# Edits to a minibinder against a bacterial aldo/keto reductase

The target is a bacterial aldo/keto reductase, possibly one domain of the protein.

Target sequence: ALGLGTWPMKDEEAERAVRAALETGYRLIDTATNYRNETGVGRGVASAGLPREEIVVTTKLPGRHHGYEETLASFEESRRRLDLAYVDLYLIHWPLPRVDKYVDSWRAMIKLRESGLVRSIGVSNFTPEHIERLERETGVLPSVNQIELHPLFPQDELRA

Starting binder: MTIRERYERLLRLAEELAARVRRWLAALDPPRIPRYRVSILMPGLADDRLRVRAVVDPPSEEDDQ

Backbone model:
């Protein structure tokens, strides 16, 4: 099944696109704090006429909000913009290894999952080394690693 | 299997799926295909039951410039 991504739509377009996609049979809707359209996505989801539990909603933590408390705050802002009681999948958008706070963010995400505010937690654009560190330091592997695959710029770094 | 080996197997599947999705999109809307962004949700190794899935970002009405 194919998911609908919403980059780079603004709120009004995102609302229309999300509603139309759900009416057509899409059941996974992907956004991120950095897309600046979470409010529109939430309105689209709310207006689709489907039970909430049938829709998978993904959002993502931006790099500027890495850190334990920063992640918790950023998630609450995302949840409020989406106007949802919970999010199905929450991802660290980028590892930003030079900033070196993604493990702290991961610990916050584990807390969010344990609290029931997020069903599943994952990462995006992580290498095997990044994932190994998450397991080593927290004991928890991500449910998802979401990657962008462009035919002209293969993900050789991720393979290596 | 090690984390790296599982990751690399899943990445190969992800690349195959992305290529198939791009071919399908080309058949539906060929004048604008380079503007579709395709992402793959790889299982993150926590749960082997998850399938590789694709997410597509269609072009924005504002990005036609």
């Amino acid at each position: 099944a194919l998911g609908l991504g919403t980059w780079p739509m603004k709120d009004e377009e995102a609302e229309r696109a999300v509603r139309a996609a759900l009416e057509t049979g899409y059941r996974l809707i992907d956004t991120a704090t950095n897309y600046r359209n979470e409010t529109g996505v939430g309105r689209g989801v709310a207006s689709a006429g489907l039970p909430r539990e049938e829709i998978v909603v993904t959002t993502k933590l931006p790099g500027r909000h890495h850190g334990y408390e920063e992640t918790l705050a950023s998630f609450e802002e995302s949840r409020r913009r989406l106007d949802l009681a919970y999010v199905d999948l929450y991802l660290i958008h980028w590892p930003l290894p030079r900033v070196d706070k993604y493990v702290d963010s991961w610990r916050a995400m584990i807390k969010l999952r344990e609290s029931g505010l997020v069903r599943s937690i994952g990462v995006s654009n992580f290498t095997p080394e990044h994932i190994e560190r998450l397991e080593r330091e927290t004991g928890v592997l991500p449910s998802v690693n979401q990657i962008e695959l462009h035919p002209l710029f293969p993900q050789d770094e991720l393979r290596a | 299997m090690t984390i790296r080996e599982r990751y690399e197997r899943l990445l190969r599947l992800a690349e195959e799926l992305a290529a198939r999705v791009r071919r399908w999109l080309a058949a539906l809307d060929p004048p604008r295909i380079p503007r579709y962004r395709v992402s793959i949700l790889m299982p993150g190794l926590a749960d082997d039951r998850l399938r590789v899935r694709a997410v597509v970002d269609p072009p924005s009405e504002e990005d036609d410039q």

All structures here are computed, and every effect on binding is a prediction made from the modelled interface, not a measurement.

1. The first variant has phenylalanine in place of Leu45, a binder loop residue that grazes the target's Ile131, Leu141 and Pro142. Predicted affinity is higher, and the variant becomes the incumbent. Phe45 settles against Ile131, and binder Ile3 gains contact with the target's Glu135 and Leu141. The larger ring probably fills this hydrophobic patch better, outweighing lost backbone hydrogen bonds from binder Gly44 and Ala46.

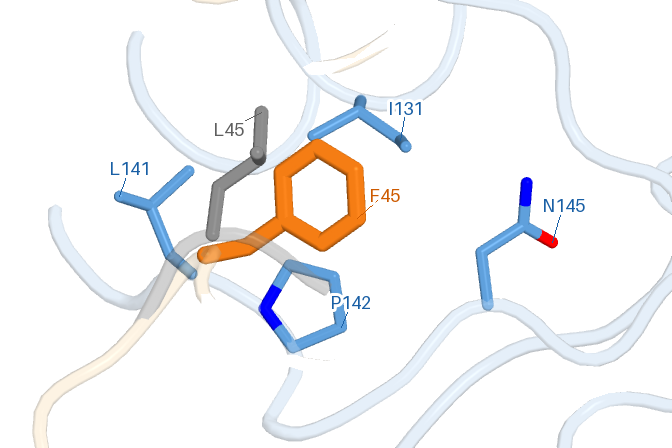
Phenylalanine in place of Leu45 near Ile131, Leu141 and Pro142, with the old side chain gray, the new one orange and target residues blue. Each close-up shows one of several predicted models, with close polar atoms joined by dashes; only those that persist from model to model count as bonds in the text.

2. Tryptophan goes in place of Arg22, on the binder's helix, which in the incumbent only brushes the target's Leu149 and His150. The edit is predicted to improve binding and is carried forward. Trp22 hydrogen-bonds to the backbone of Leu149 and lies against His150 and Pro151. The starting model shows similar contacts for arginine, so the rigid indole may simply hold them more steadily.

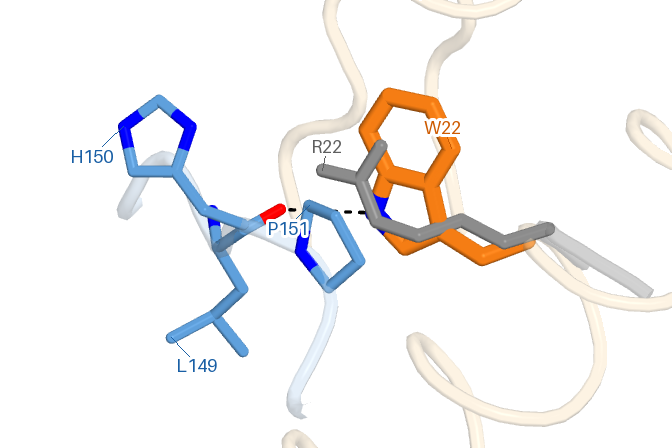
Tryptophan in place of Arg22, with the target's Leu149, His150 and Pro151.

3. This variant has serine in place of Ala46, a loop residue in slight contact with target residues Leu141 to Ser143. Predicted affinity is essentially unchanged, and the incumbent stays. Ser46 rests on Leu141 and binder Phe45 reaches the target's Pro142, but the hydroxyl gains no hydrogen bond to the target, which may be why little changes.

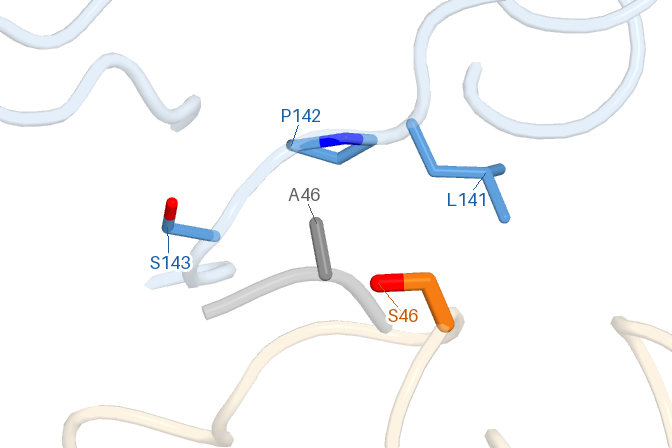
Serine in place of Ala46, with the target's Leu141, Pro142 and Ser143.

4. Glutamate is tried in place of Asp57, which lies on the target's Gly5 from the binder's second strand and hydrogen-bonds to the backbone of Thr6 and Trp7. Modelled binding is about the same, so the edit is dropped. Glu57 loses those bonds and nears the like-charged target Asp30. New packing by binder Leu41, Met42 and Val52 may compensate.

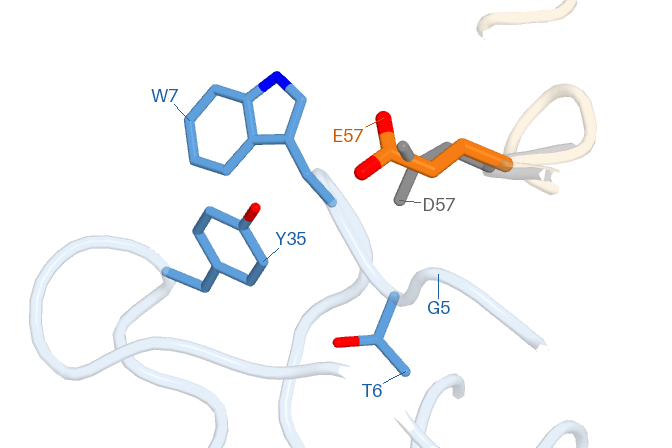
Glutamate in place of Asp57, with the target's Gly5, Thr6, Trp7 and Tyr35.

5. Next is arginine in place of Leu41, a residue of the binder's first strand that rests on the target's Gln146. Predicted affinity is far lower, and the incumbent stands. The pose shifts, Arg41 only skims the target's Ser143 and Val144, and binder Phe45 leaves the target's Leu141. A long, charged side chain seems a poor fit for this uncharged stretch.

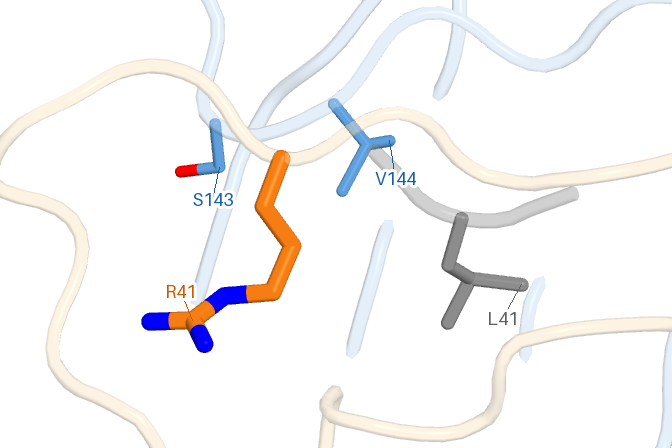
Arginine in place of Leu41, with the target's Ser143 and Val144.

6. The edit is valine in place of Arg6, a helix residue with no lasting contact with the target. Predicted binding holds level, and the edit is not kept. Val6 makes no lasting contact either, so the position probably lies outside the interface.

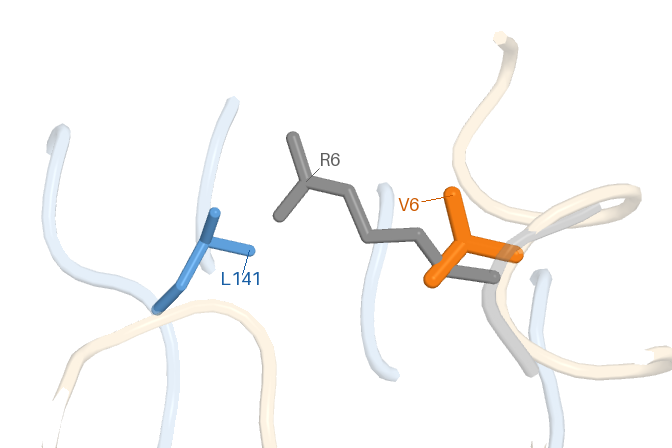
Valine in place of Arg6, with the target's Leu141.

7. Threonine stands in place of Ser60, which touches the target's Pro8 from the binder's tail. The incumbent remains, as predicted affinity hardly moves. Thr60 touches both Pro8 and Glu13, while binder Glu62 loses its salt bridge to the target's Lys10. These may be minor contacts at a flexible edge.

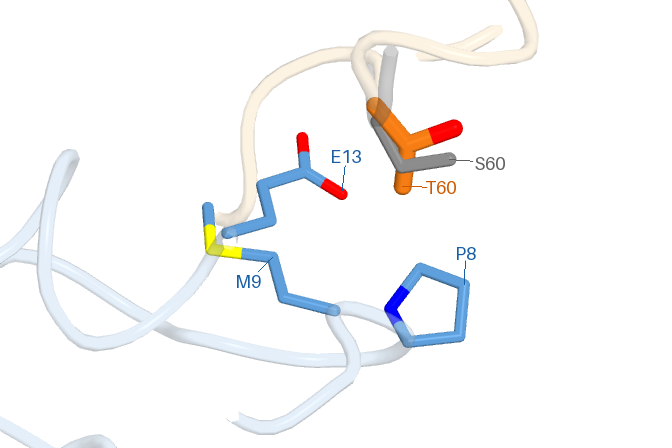
Threonine in place of Ser60, with the target's Pro8, Met9 and Glu13.

8. This variant carries methionine in place of Ala18, where the binder's helix meets the target's Leu149. The edit is predicted to impair binding severely and is discarded. Met18 still touches Leu149, but binder Ile40 no longer does, and Trp22 loses its hydrogen bond and its contact with the target's His150. The longer side chain likely crowds out its neighbours.

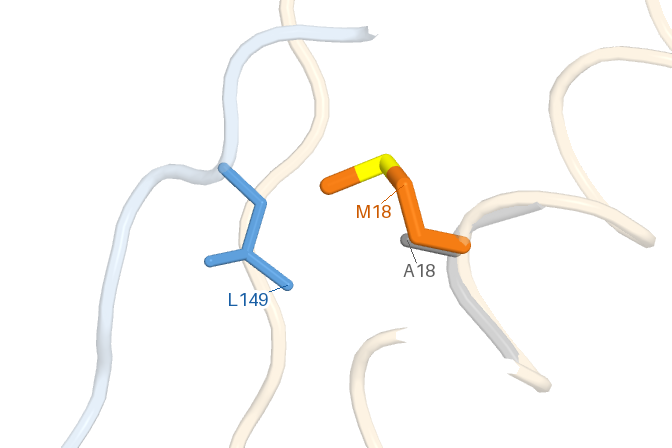
Methionine in place of Ala18, with the target's Leu149.

9. Lysine goes in place of Glu62, a tail residue that forms a salt bridge with the target's Lys10. Predicted affinity is much the same, and the incumbent is retained. Lys62 has no stable contact with the target, suggesting that the bridge, probably exposed to water, contributes little.

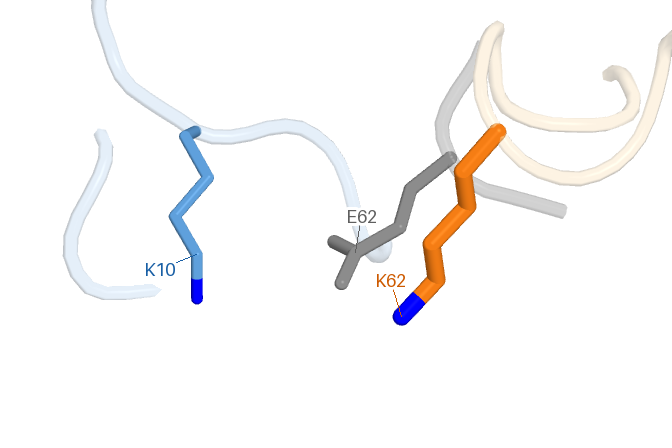
Lysine in place of Glu62, with the target's Lys10.

10. Valine is tried in place of Ile40, a first-strand residue that pairs backbones with the target's Ile147 and leans on Leu149. No real change in binding is predicted, so isoleucine stays. Val40 keeps both interactions, plausibly because it too is hydrophobic and β-branched, a shape that suits strands.

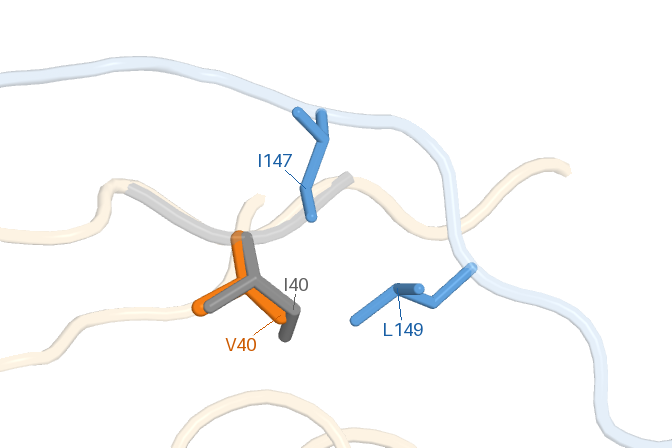
Valine in place of Ile40, with the target's Ile147 and Leu149.

11. The variant has aspartate in place of Glu15, a helix residue at the fringe of the target's Leu149. Computed affinity is comparable to the incumbent's, and the edit is left behind. Asp15 is just as marginal, so shortening the acid apparently removes nothing important.

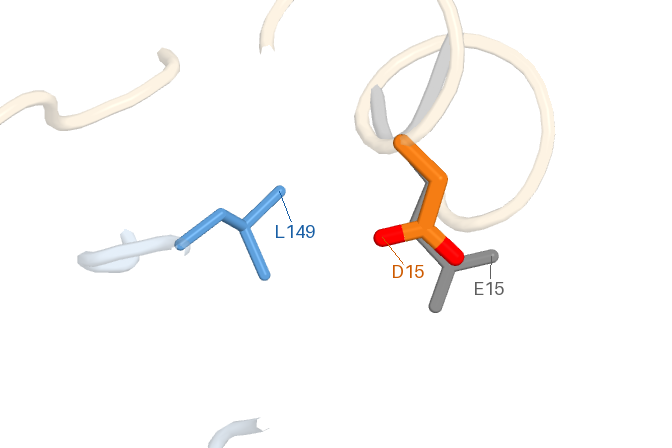
Aspartate in place of Glu15, with the target's Leu149.

12. Arginine goes in place of Val55, a second-strand residue lying against the target's Gly3 and Asp30. Predicted affinity is much lower, and the incumbent stays. Arg55 forms a salt bridge with Asp30 and a hydrogen bond to Tyr35, but comes close to the target's positive Lys60. Binder Arg37 loses its own bond to Tyr35, and Arg53 leaves the target's Leu28. Repulsion and displaced neighbours probably cost more than the new bonds return.

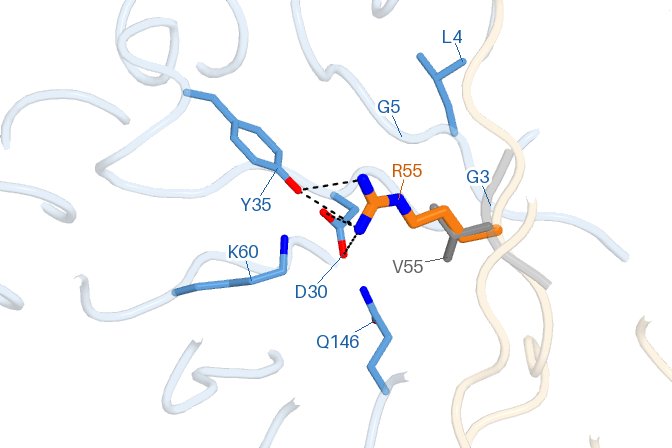
Arginine in place of Val55, with target residues including Gly3, Gly5, Asp30, Tyr35 and Lys60.

13. Next is asparagine in place of Ser39, which sits against the target's Gln146 from the first strand. A large drop in affinity is predicted, and the edit is rejected. The variant cannot be placed on the target with confidence, so there are no new contacts to interpret. Asparagine is bulkier and less suited to strands, and either property could disturb the pairing.

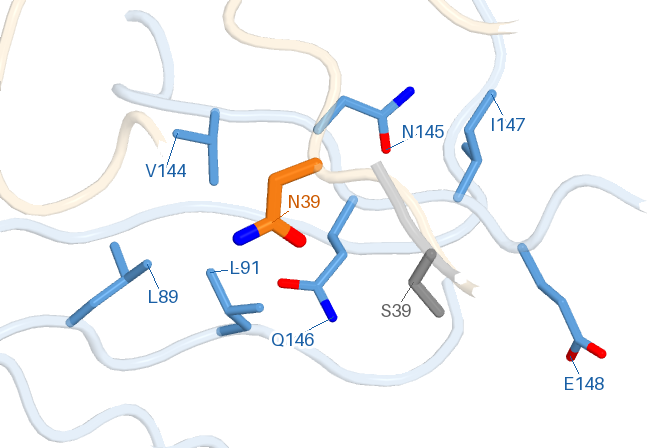
Asparagine in place of Ser39, laid onto the incumbent's pose, with target residues Leu89, Leu91 and Val144 to Glu148.

14. This variant has glutamate in place of Asp63, a tail residue that just reaches the target's Pro8. The edit is predicted to be neutral for binding and is not adopted. Glu63 keeps the same charge and faint contact, so the target likely sees little difference.

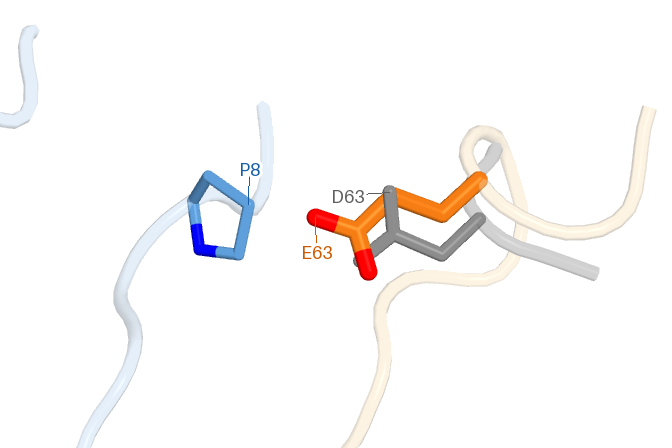
Glutamate in place of Asp63, with the target's Pro8.

15. Isoleucine goes in place of Pro43, which ends the first strand and lightly touches the target's Ser143 and Val144. Predicted affinity is far higher, and the variant becomes the incumbent. Ile43's contacts are equally light and do not explain the gain. Binder Leu41 now meets the target's Val144, Phe45 trades Leu141 for Asn145, and Arg53 bonds to the backbone of Ala1, while Ile40 leaves Leu149. Removing proline restores a backbone NH and may let the strand lie more regularly along the target.

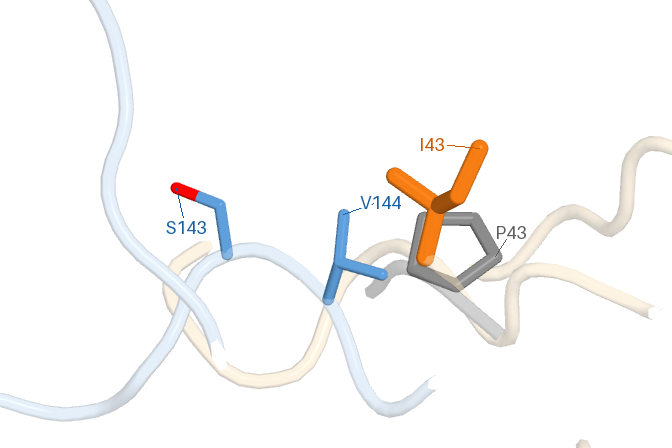
Isoleucine in place of Pro43, with the target's Ser143 and Val144.

16. The edit is glycine in place of Ile40, whose backbone pairs with the target's Ile147. It is predicted to impair binding heavily and is not kept. Gly40 only grazes the target strand, and binder Leu41 takes over the pairing with Ile147, suggesting a slip in register. Binder Trp22 loses its hold on the target's Leu149 and His150, and Arg37 leaves Trp7. Since valine is tolerated here, glycine probably lacks the bulk and stiffness that keep the strand aligned.

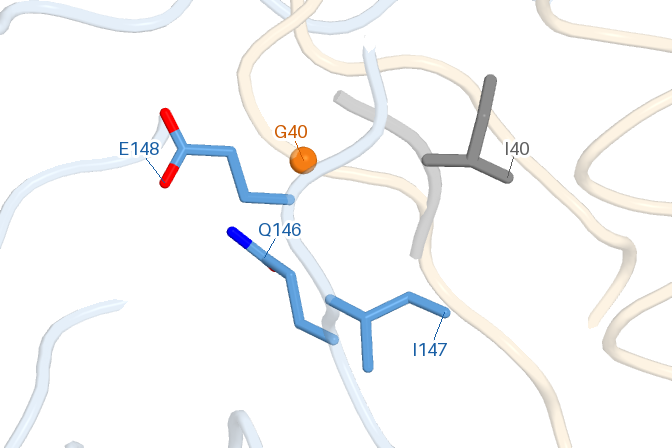
Glycine in place of Ile40, with the target's Gln146, Ile147 and Glu148.

17. Asparagine is tried in place of Val38, a first-strand residue that pairs backbones with the target's Leu149. Predicted affinity is sharply lower, and the incumbent stands. Asn38 keeps no stable contact, and binder Trp22 also loses its hydrogen bond to Leu149. A polar residue with weak strand preference likely loosens this end of the pairing.

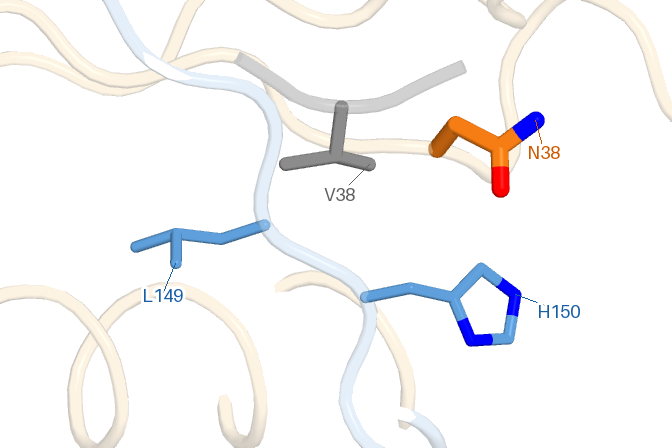
Asparagine in place of Val38, with the target's Leu149 and His150.

The best design overall is variant 15, with tryptophan in place of Arg22, isoleucine in place of Pro43 and phenylalanine in place of Leu45. Its interface is modelled with confidence, and its predicted affinity is far higher than the starting binder's.

Final binder: MTIRERYERLLRLAEELAARVWRWLAALDPPRIPRYRVSILMIGFADDRLRVRAVVDPPSEEDDQ

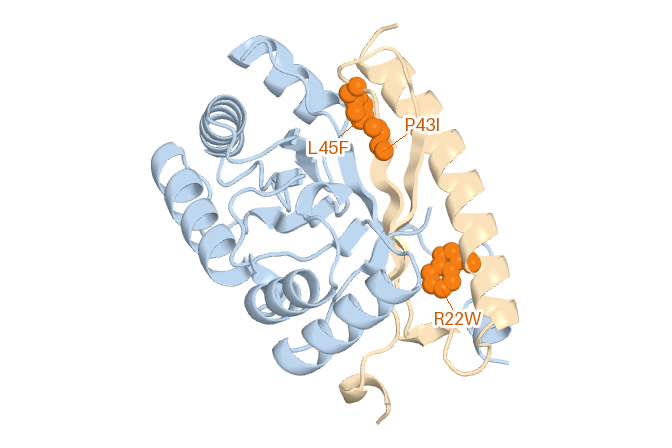
The final complex, with the target pale blue, the binder pale orange and side chains that differ from the start as orange spheres.

Against this target, the predictions favor a binder that pairs backbones with two segments: binder residues 38 to 44 along the target's Ser143 to Leu149, and Ala54 and Val56 along its Gly3 to Gly5. The first strand does best with β-branched hydrophobic residues at 38, 40 and 43, a small serine at 39 and leucine at 41. In the second, compact valine at 55 is preferred to arginine.

Aromatic residues are favored on either flank, with binder Trp22 against the target's Leu149 to Pro151 and Phe45 against Ile131, while position 18 should stay small beside Leu149. Binder Ile3, Arg4 and Tyr7 cover the target's Pro128 to Glu135 helix, but go untested. Positions 6, 15, 46, 57, 60, 62 and 63 tolerate the edits tried without predicted gain.

The predictions argue against asparagine at 38 or 39, glycine at 40, proline at 43, extra bulk at 18, and arginine at 41 or 55, even where it adds a salt bridge.